The binder covers a stretch of β-strands and adjoining loops on the target, a desulfoferrodoxin ferrous iron-binding domain-containing protein from Actinomycetota. This surface mixes hydrophobic side chains with several glutamates. The binder is a nanobody, numbered sequentially along its chain rather than by an antibody scheme. Nothing here is measured: the structures and all effects on binding are a model's predictions.

Target sequence: MEVQTATDPAKLTETEEKHIPIIEIEGTEVVVKIGKKAHPMEEDHFIEWIELYQNSHLLSRKNLRPGRKPETLFHLRGEEGSLYAIAFCNKHGAWQSEEIF

Starting nanobody: EVQLVESGGGTVQPGGSLRLSCEVSGTTRNIYAKGWDRQAPGKQRELVATIPFGGRTKYADSVKGRFAISRDKDKNTVYLEMNNLKPEDTAVYYCDVASKEPFSTEYHHSWGQGTQVTVSS

The predicted pose of the binder on its target:
């Protein structure tokens, strides 16, 4: 499945605002939210999972359920490396964040 | 508000070494890079070294091979090891952190008060 990204990072479309993962960093904790505007989390339309990648390797996948906020917390294990996240919407496919170098 | 406390400046002879430290505290959310700038009298401020979140360091050409930037994530501190110092390295050195809102085109920089490094012949 093709992974979708922002077409213009300075001007997100309405769809992009709800799907592009937002990475927030505080020390060794990373919160990933989907997206700038919270995505629906309904039984027939929700974010199924969020993955965090460090140095292009999967650090962890977190599965989500309907009725929960479209976000999750990751704990970095102290290893350095670039970060990006991928989220999967059951209706609109996979979406990737900007990469943090 | 982020707070930056610099230390380690001083006067050394050419060929000498110094280690600068910057302790970063306060609001540290979404800091994308930490580093060091310097400004010599009568010159524009220039980037000396930066270490982005991902750890791939970058250096000004004038200091490559002589300066090394590093960090201690546990202590939230960034360091600049300066070796083989030359008179042209004389400047005020500023700790520089860059933060950004996701997908913004604008970085917000915060600088410390600066620490003087003097390399006297």
């Amino acid at each position: 499945m093709e992974v979708q990204t922002a077409t213009d990072p300075a001007k997100l479309t309405e769809t992009e605002e709800k799907h592009i993962p937002i990475i927030e960093i505080e020390g060794t904790e990373v919160v990933v939210k989907i997206g700038k505007k919270a995505h629906p989390m309904e039984e027939d339309h929700f974010i199924e999972w969020i993955e965090l990648y460090q140095n292009s390797h999967l650090l962890s996948r977190k599965n989500l359920r309907p009725g929960r906020k479209p976000e999750t917390l990751f704990h970095l294990r102290g290893e350095e490396g670039s970060l990006y996240a991928i989220a999967f919407c059951n209706k609109h496919g996979a979406w990737q964040s900007e990469e943090i170098f | 508000e982020v707070q930056l406390v610099e230390s380690g400046g001083g006067t050394v002879q050419p060929g000498g070494s110094l280690r600068l430290s910057c302790e970063v505290s306060g609001t540290t959310r979404n800091i994308y890079a930490k580093g060091w700038d310097r400004q010599a009298p009568g010159k524009q401020r220039e980037l000396v070294a930066t270490i982005p979140f991902g750890g791939r360091t970058k250096y000004a050409d004038s200091v490559k091979g002589r300066f090394a930037i590093s960090r201690d994530k546990d202590k939230n501190t960034v360091y600049l090891e300066m070796n083989n110092l030359k008179p042209e390295d004389t400047a005020v050195y500023y700790c520089d952190v860059a933060s950004k809102e996701p997908f913004s085109t604008e970085y917000h920089h915060s600088w410390g008060q600066g620490t003087q490094v003097t390399v006297s012949s």

The starting design, which the model cannot place reliably on the target, is the first incumbent. Every swap is made in the binder, and each design is built on the current incumbent and compared with it.

## Design 1: positions 32 and 103

With p.Tyr32Pro in CDR1 and p.Phe103Tyr in CDR3, the nanobody is a poorer predicted binder. Neither version settles into a dependable pose, so contacts cannot explain the difference. Both swaps are set aside.

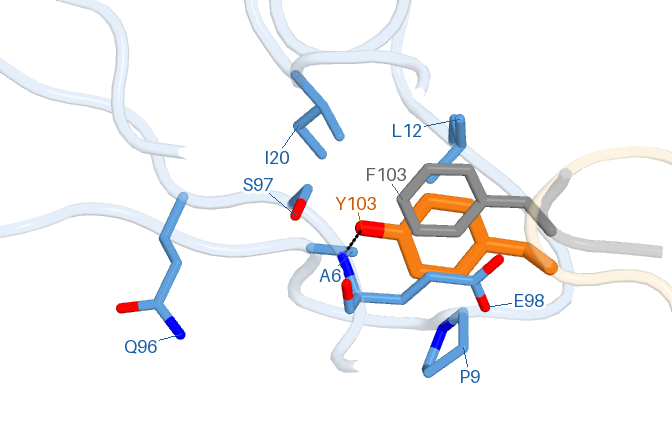
The p.Phe103Tyr swap beside target Pro9, Ile20, Ser97 and Glu98, with the old side chain gray, the new one orange and target residues blue. Only one of the repeated predictions is pictured each time, with dashes for its possible hydrogen bonds; the text follows the consensus of the predictions, so the two can differ.

## Design 2: position 103

On its own, p.Phe103Tyr improves the modelled interface greatly. A clear pose emerges, with Tyr103 nestled against target Pro9, Ile20, Ile22, Ser97 and Glu98. Its side chain hydrogen-bonds to the backbone of Pro21 and Glu98, and its own backbone also bonds to Glu98. The added hydroxyl probably anchors the ring in this partly hydrophobic site, and Pro32 looks like the liability in design 1. This design becomes the incumbent.

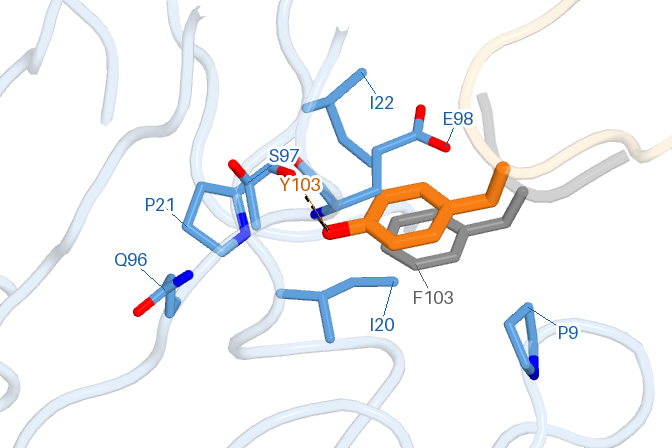
The p.Phe103Tyr swap among target Pro9, Ile20, Pro21, Ile22, Ser97 and Glu98.

## Design 3: position 29

The CDR1 swap p.Arg29Tyr is expected to reduce affinity sharply. In the incumbent, Arg29 forms a salt bridge with target Glu24 and a hydrogen bond from its backbone to Glu26. With tyrosine the pose becomes uncertain, perhaps because a neutral ring cannot complement this acidic edge.

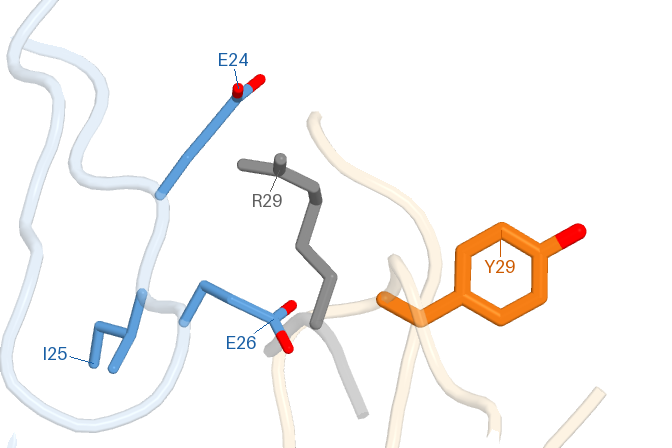
The p.Arg29Tyr variant laid onto the earlier pose, beside target Glu24, Ile25 and Glu26.

## Design 4: position 29

Introducing p.Arg29Pro gives a much poorer predicted binder, with no reliable placement. Proline has neither a charge for target Glu24 nor a backbone NH to offer Glu26, and it may also distort the loop. Arg29 stays.

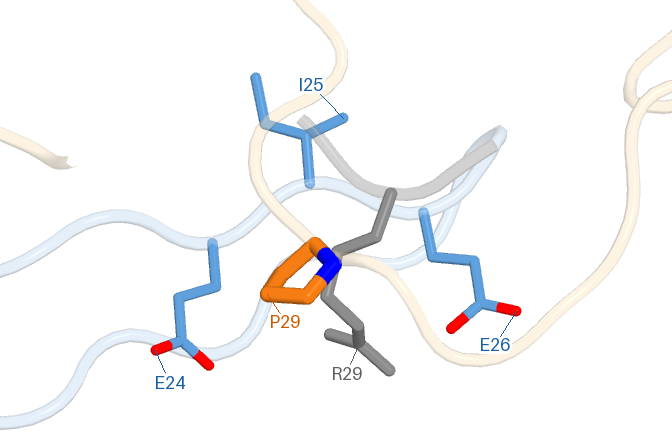
The p.Arg29Pro swap next to target Glu24, Ile25 and Glu26.

## Design 5: positions 29 and 103

When p.Arg29Asn is paired with p.Tyr103Arg, the modelled interface deteriorates severely. The model no longer finds a trustworthy pose. The pair removes both the charge facing target Glu24 and the ring lying against Ile20 and Ile22, so neither swap can be singled out.

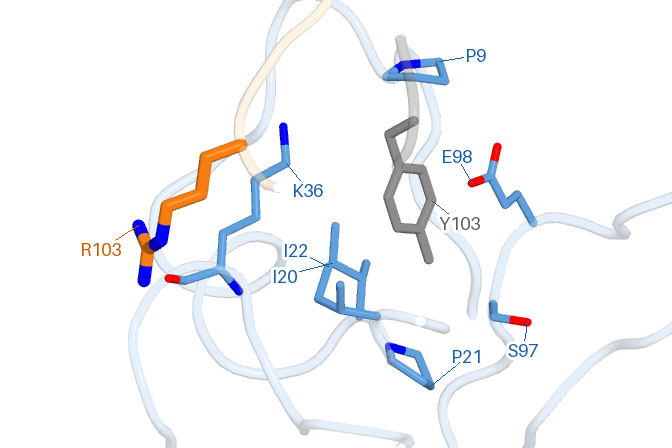
The variant carrying p.Tyr103Arg laid onto the earlier pose, near target Pro9, Ile20, Ile22, Lys36 and Glu98.

## Design 6: position 103

The single swap p.Tyr103Asn is expected to reduce affinity greatly, and docking again becomes unreliable. Asparagine can hydrogen-bond, but it is probably too short and polar to cover target Pro9, Ile20 and Ile22 as tyrosine does. The incumbent holds.

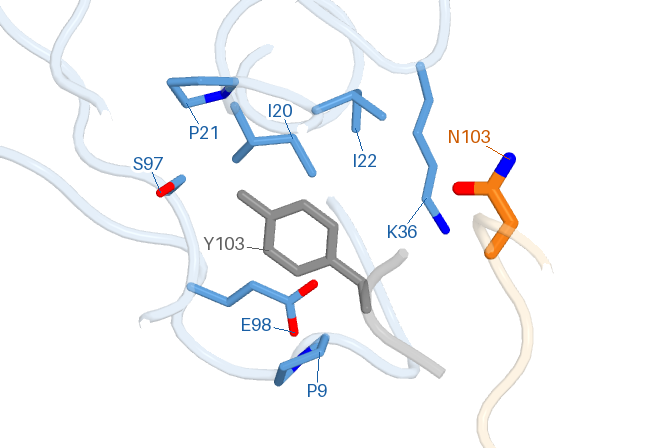
The p.Tyr103Asn variant laid onto the earlier pose, near target Pro9, Ile20, Pro21, Ile22 and Glu98.

## Design 7: position 52

In CDR2, p.Pro52Leu makes a far better predicted binder. Proline only grazes target Phe101, whereas leucine rests against it. Binder Phe53 also gains a backbone-to-backbone hydrogen bond with Phe101, and framework Arg71 gains a salt bridge with target Glu80. A longer hydrophobic side chain and a freer backbone plausibly help the whole loop seat. This is the new incumbent.

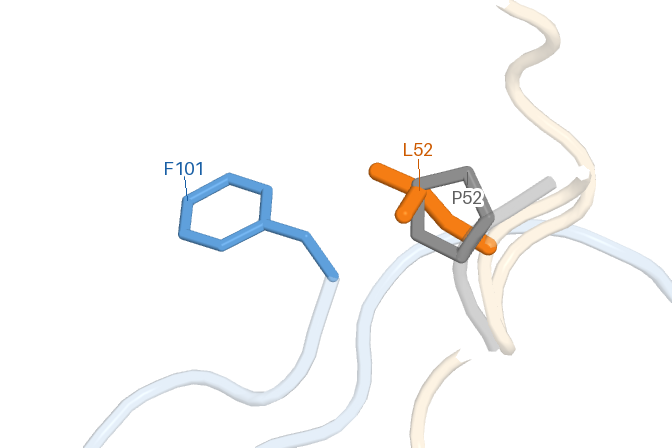
The p.Pro52Leu swap beside target Phe101.

## Design 8: position 30

The modelled interface deteriorates with p.Asn30His in CDR1. Asn30 holds the backbone of target Ile25 through both its main chain and its side chain. Histidine keeps only the main-chain bond and leans on Glu24, while binder Gly54 gains a backbone bond with target Phe101. These gains apparently do not repay the lost side-chain bond, and Asn30 stays.

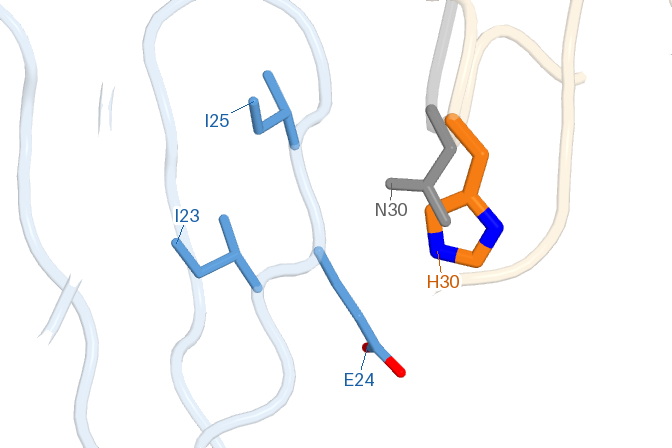
The p.Asn30His swap along target Ile23, Glu24 and Ile25.

## Design 9: position 103

A design carrying p.Tyr103Ile is a poorer predicted binder. Isoleucine touches target Leu12 and Ile22 and keeps the main-chain bond to Glu98, and binder Arg29 gains a salt bridge with target Glu26. However, tyrosine's side-chain hydrogen bonds disappear, along with its contact with Pro9, Ile20 and Ser97. Hydrophobic bulk seems enough to hold a pose, but not to match tyrosine.

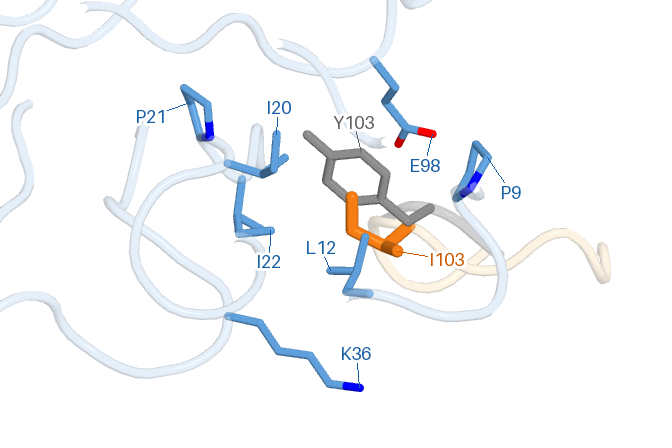
The p.Tyr103Ile swap among target Pro9, Leu12, Ile20, Ile22 and Glu98.

## Design 10: positions 52 and 55

Together, the CDR2 swaps p.Leu52Glu and p.Gly55Asp are expected to reduce affinity substantially. Glu52 makes only glancing contact with target Phe101. Asp55 brings a negative charge near target Glu80, which glycine merely brushed. The binder also loses the contact of Phe53 with Ile100, the backbone bond of Gly54 with Gly81 and the salt bridge of Arg71 with Glu80. Lost packing and repulsion may both contribute, and neither swap is kept.

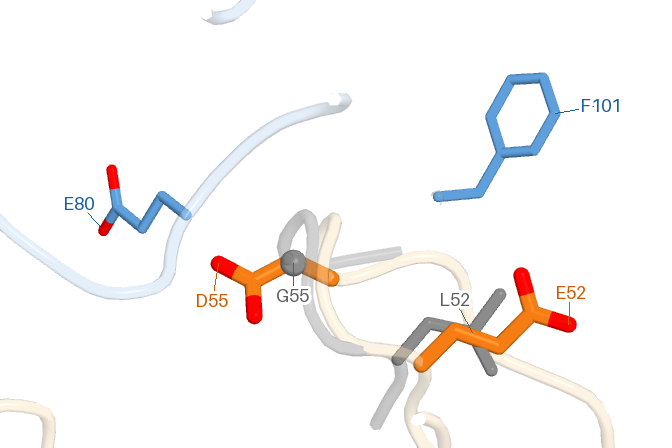
The p.Leu52Glu and p.Gly55Asp swaps with target Glu80 and Phe101.

## Design 11: position 102

After p.Pro102Glu in CDR3, the modelled interface deteriorates markedly. Proline sits against target Ile22, while glutamate forms a salt bridge with target Lys33 but presses against the similarly charged Glu24. The pose shifts. CDR1 picks up contacts with target Ile23, Glu24 and Glu26, but binder Tyr103 loses its hold on Ile20, Pro21 and Ile22. Dislodging that anchor probably outweighs the gains, so Pro102 remains.

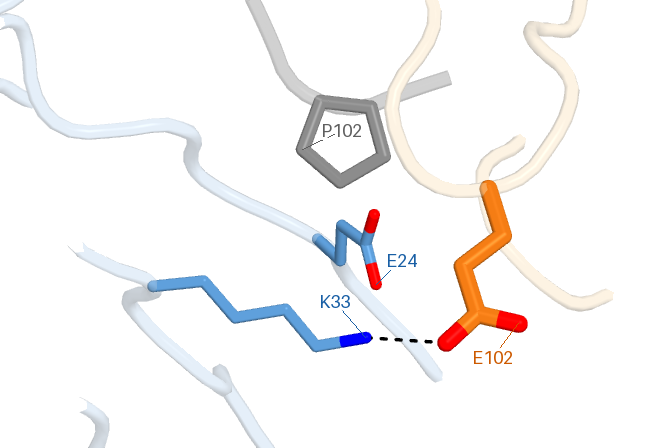
The p.Pro102Glu swap near target Glu24 and Lys33, with the old binder laid onto the new pose.

## Design 12: position 103

With p.Tyr103Lys, the design is a far poorer predicted binder and cannot be placed with any certainty. Although target Glu98 is nearby, tyrosine's side chain bonds to its backbone rather than its acid group. A flexible, charged chain is likely a poor substitute for a ring against Pro9, Ile20 and Ile22.

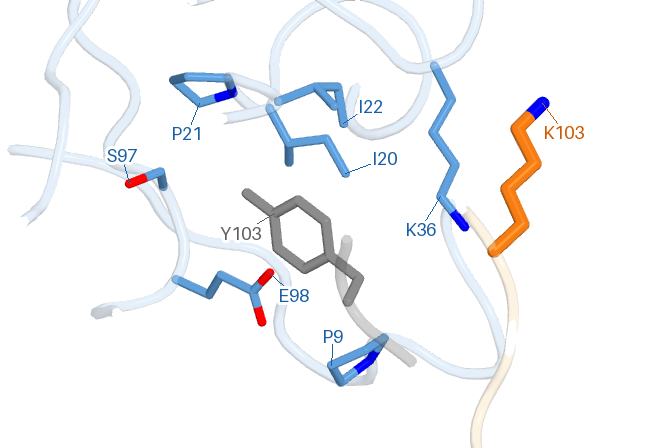
The p.Tyr103Lys variant laid onto the earlier pose, near target Pro9, Ile20, Ile22, Lys36 and Glu98.

## Design 13: positions 53 and 100

Combining p.Phe53Tyr in CDR2 with p.Lys100Arg in CDR3 is expected to enhance affinity. Tyr53 keeps phenylalanine's contacts with target Ile25, Leu76, Leu83 and Ile100, and reaches Gly27, hydrogen-bonding to its backbone. The main-chain bond to Phe101 is lost, while framework Lys75 now meets Gly27. Arg100 preserves lysine's salt bridge with target Glu98. The visible gains cluster around Gly27, but neither swap is tested alone. Both enter the incumbent.

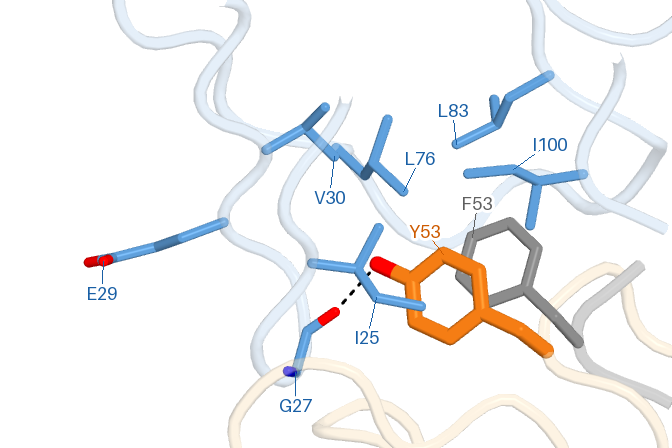
The p.Phe53Tyr swap among target Ile25, Gly27, Leu76, Leu83 and Ile100.

## Design 14: position 54

The CDR2 swap p.Gly54Asp makes the modelled interface deteriorate drastically. Gly54 bonds backbone to backbone with target Gly81, and with aspartate no dependable pose remains. The close approach may leave no room for a side chain, or the added charge may clash with nearby target glutamates. Glycine is retained.

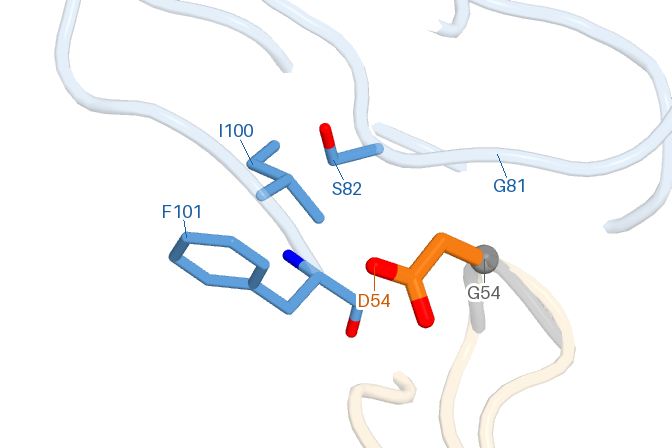
The p.Gly54Asp variant laid onto the earlier pose, near target Gly81, Ser82, Ile100 and Phe101.

## Design 15: position 30

Making p.Asn30Tyr yields a poorer predicted binder. Both residues touch target Glu24 and share a main-chain bond with Ile25, but tyrosine trades asparagine's side-chain bond to the Ile25 backbone for one to Glu24. Histidine loses the same bond, which suggests that the short amide is the better fit. Asn30 stays.

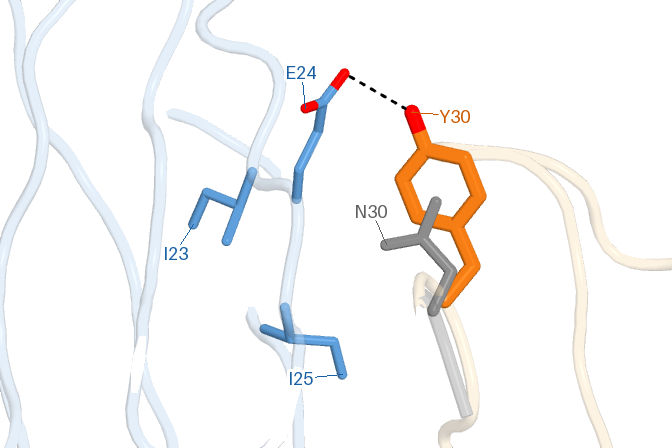
The p.Asn30Tyr swap along target Ile23, Glu24 and Ile25.

## Design 16: position 53

A steep reduction in affinity is expected from p.Tyr53Ser, which leaves the binder without a settled pose. Serine keeps a hydroxyl, but lacks the ring that lies against target Ile25, Leu76, Leu83 and Ile100 and carries the hydroxyl out to Gly27. Since phenylalanine also supports a pose, the ring is probably the main requirement.

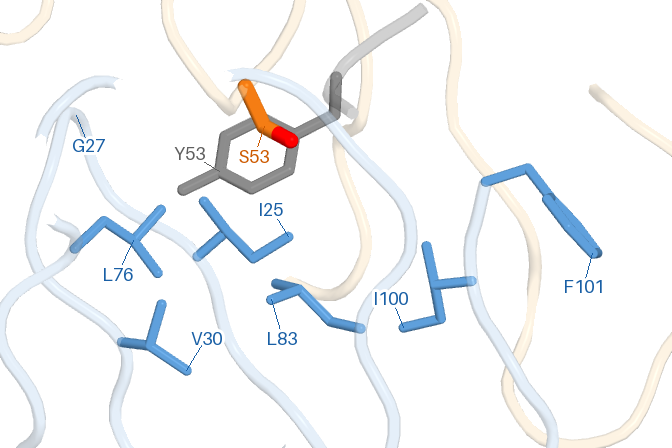
The p.Tyr53Ser swap among target Ile25, Gly27, Leu76, Leu83 and Ile100.

## Design 17: positions 100 and 103

With p.Arg100Lys and p.Tyr103Phe, the modelled interface deteriorates. Lys100 maintains the salt bridge with target Glu98. Phe103 keeps most of tyrosine's packing and adds target Leu12, but loses Ser97 and the side-chain bonds to the backbone of Pro21 and Glu98. The missing hydroxyl is the likelier cause, in line with design 2, though lysine may contribute. The incumbent stands.

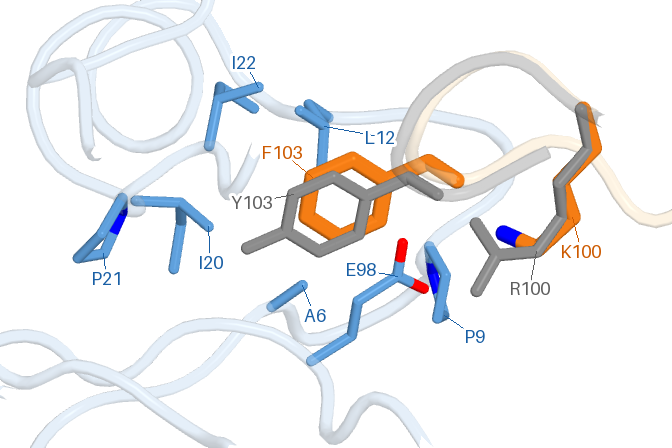
The p.Tyr103Phe and p.Arg100Lys swaps with target Pro9, Leu12, Ile20, Pro21, Ile22 and Glu98.

## The final design

Design 13 is the best overall, carrying p.Pro52Leu, p.Phe53Tyr, p.Lys100Arg and p.Phe103Tyr. It is a far better predicted binder than the start, and its interface is modelled with confidence.

Final nanobody: EVQLVESGGGTVQPGGSLRLSCEVSGTTRNIYAKGWDRQAPGKQRELVATILYGGRTKYADSVKGRFAISRDKDKNTVYLEMNNLKPEDTAVYYCDVASREPYSTEYHHSWGQGTQVTVSS

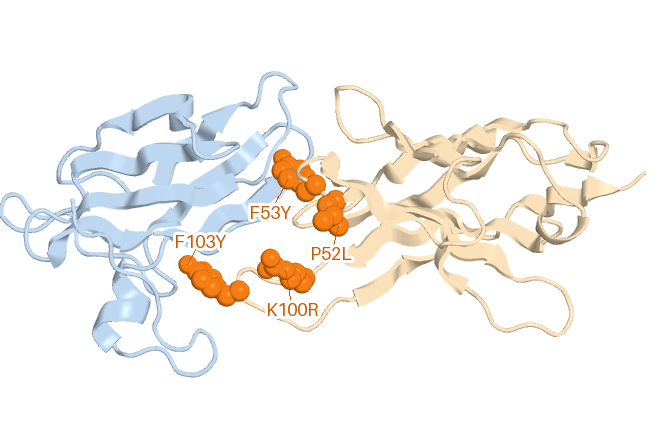
The whole final complex, with the target pale blue, the binder pale orange and side chains that differ from the start as orange spheres.

## What this target wants

The predictions favor two aromatic anchors that also hydrogen-bond to the target's backbone. Binder Tyr103 lies against Pro9, Ile20 and Ile22 and bonds to Pro21 and Glu98. Binder Tyr53 covers Ile25, Leu76, Leu83 and Ile100 and bonds to Gly27.

Around these, they favor a hydrophobic Leu52 against target Phe101, a compact Gly54 beside Gly81, Pro102 against Ile22 and the amide of Asn30 on the Ile25 backbone. Binder Tyr32 adds contact with Ile25 and Ile100. Positive side chains suit the acidic rim, with binder Arg71 facing Glu80 and Arg100 facing Glu98. Arg29 is also worth keeping, as its replacements fare badly, although its early salt bridge with Glu24 is not seen in the final interface.

The predictions disfavor a small residue at binder position 53, short polar or charged residues at 103, rings at 30 and proline at 29 or 32. They also argue against adding acidic side chains to CDR2 or position 102, close to the target's own glutamates.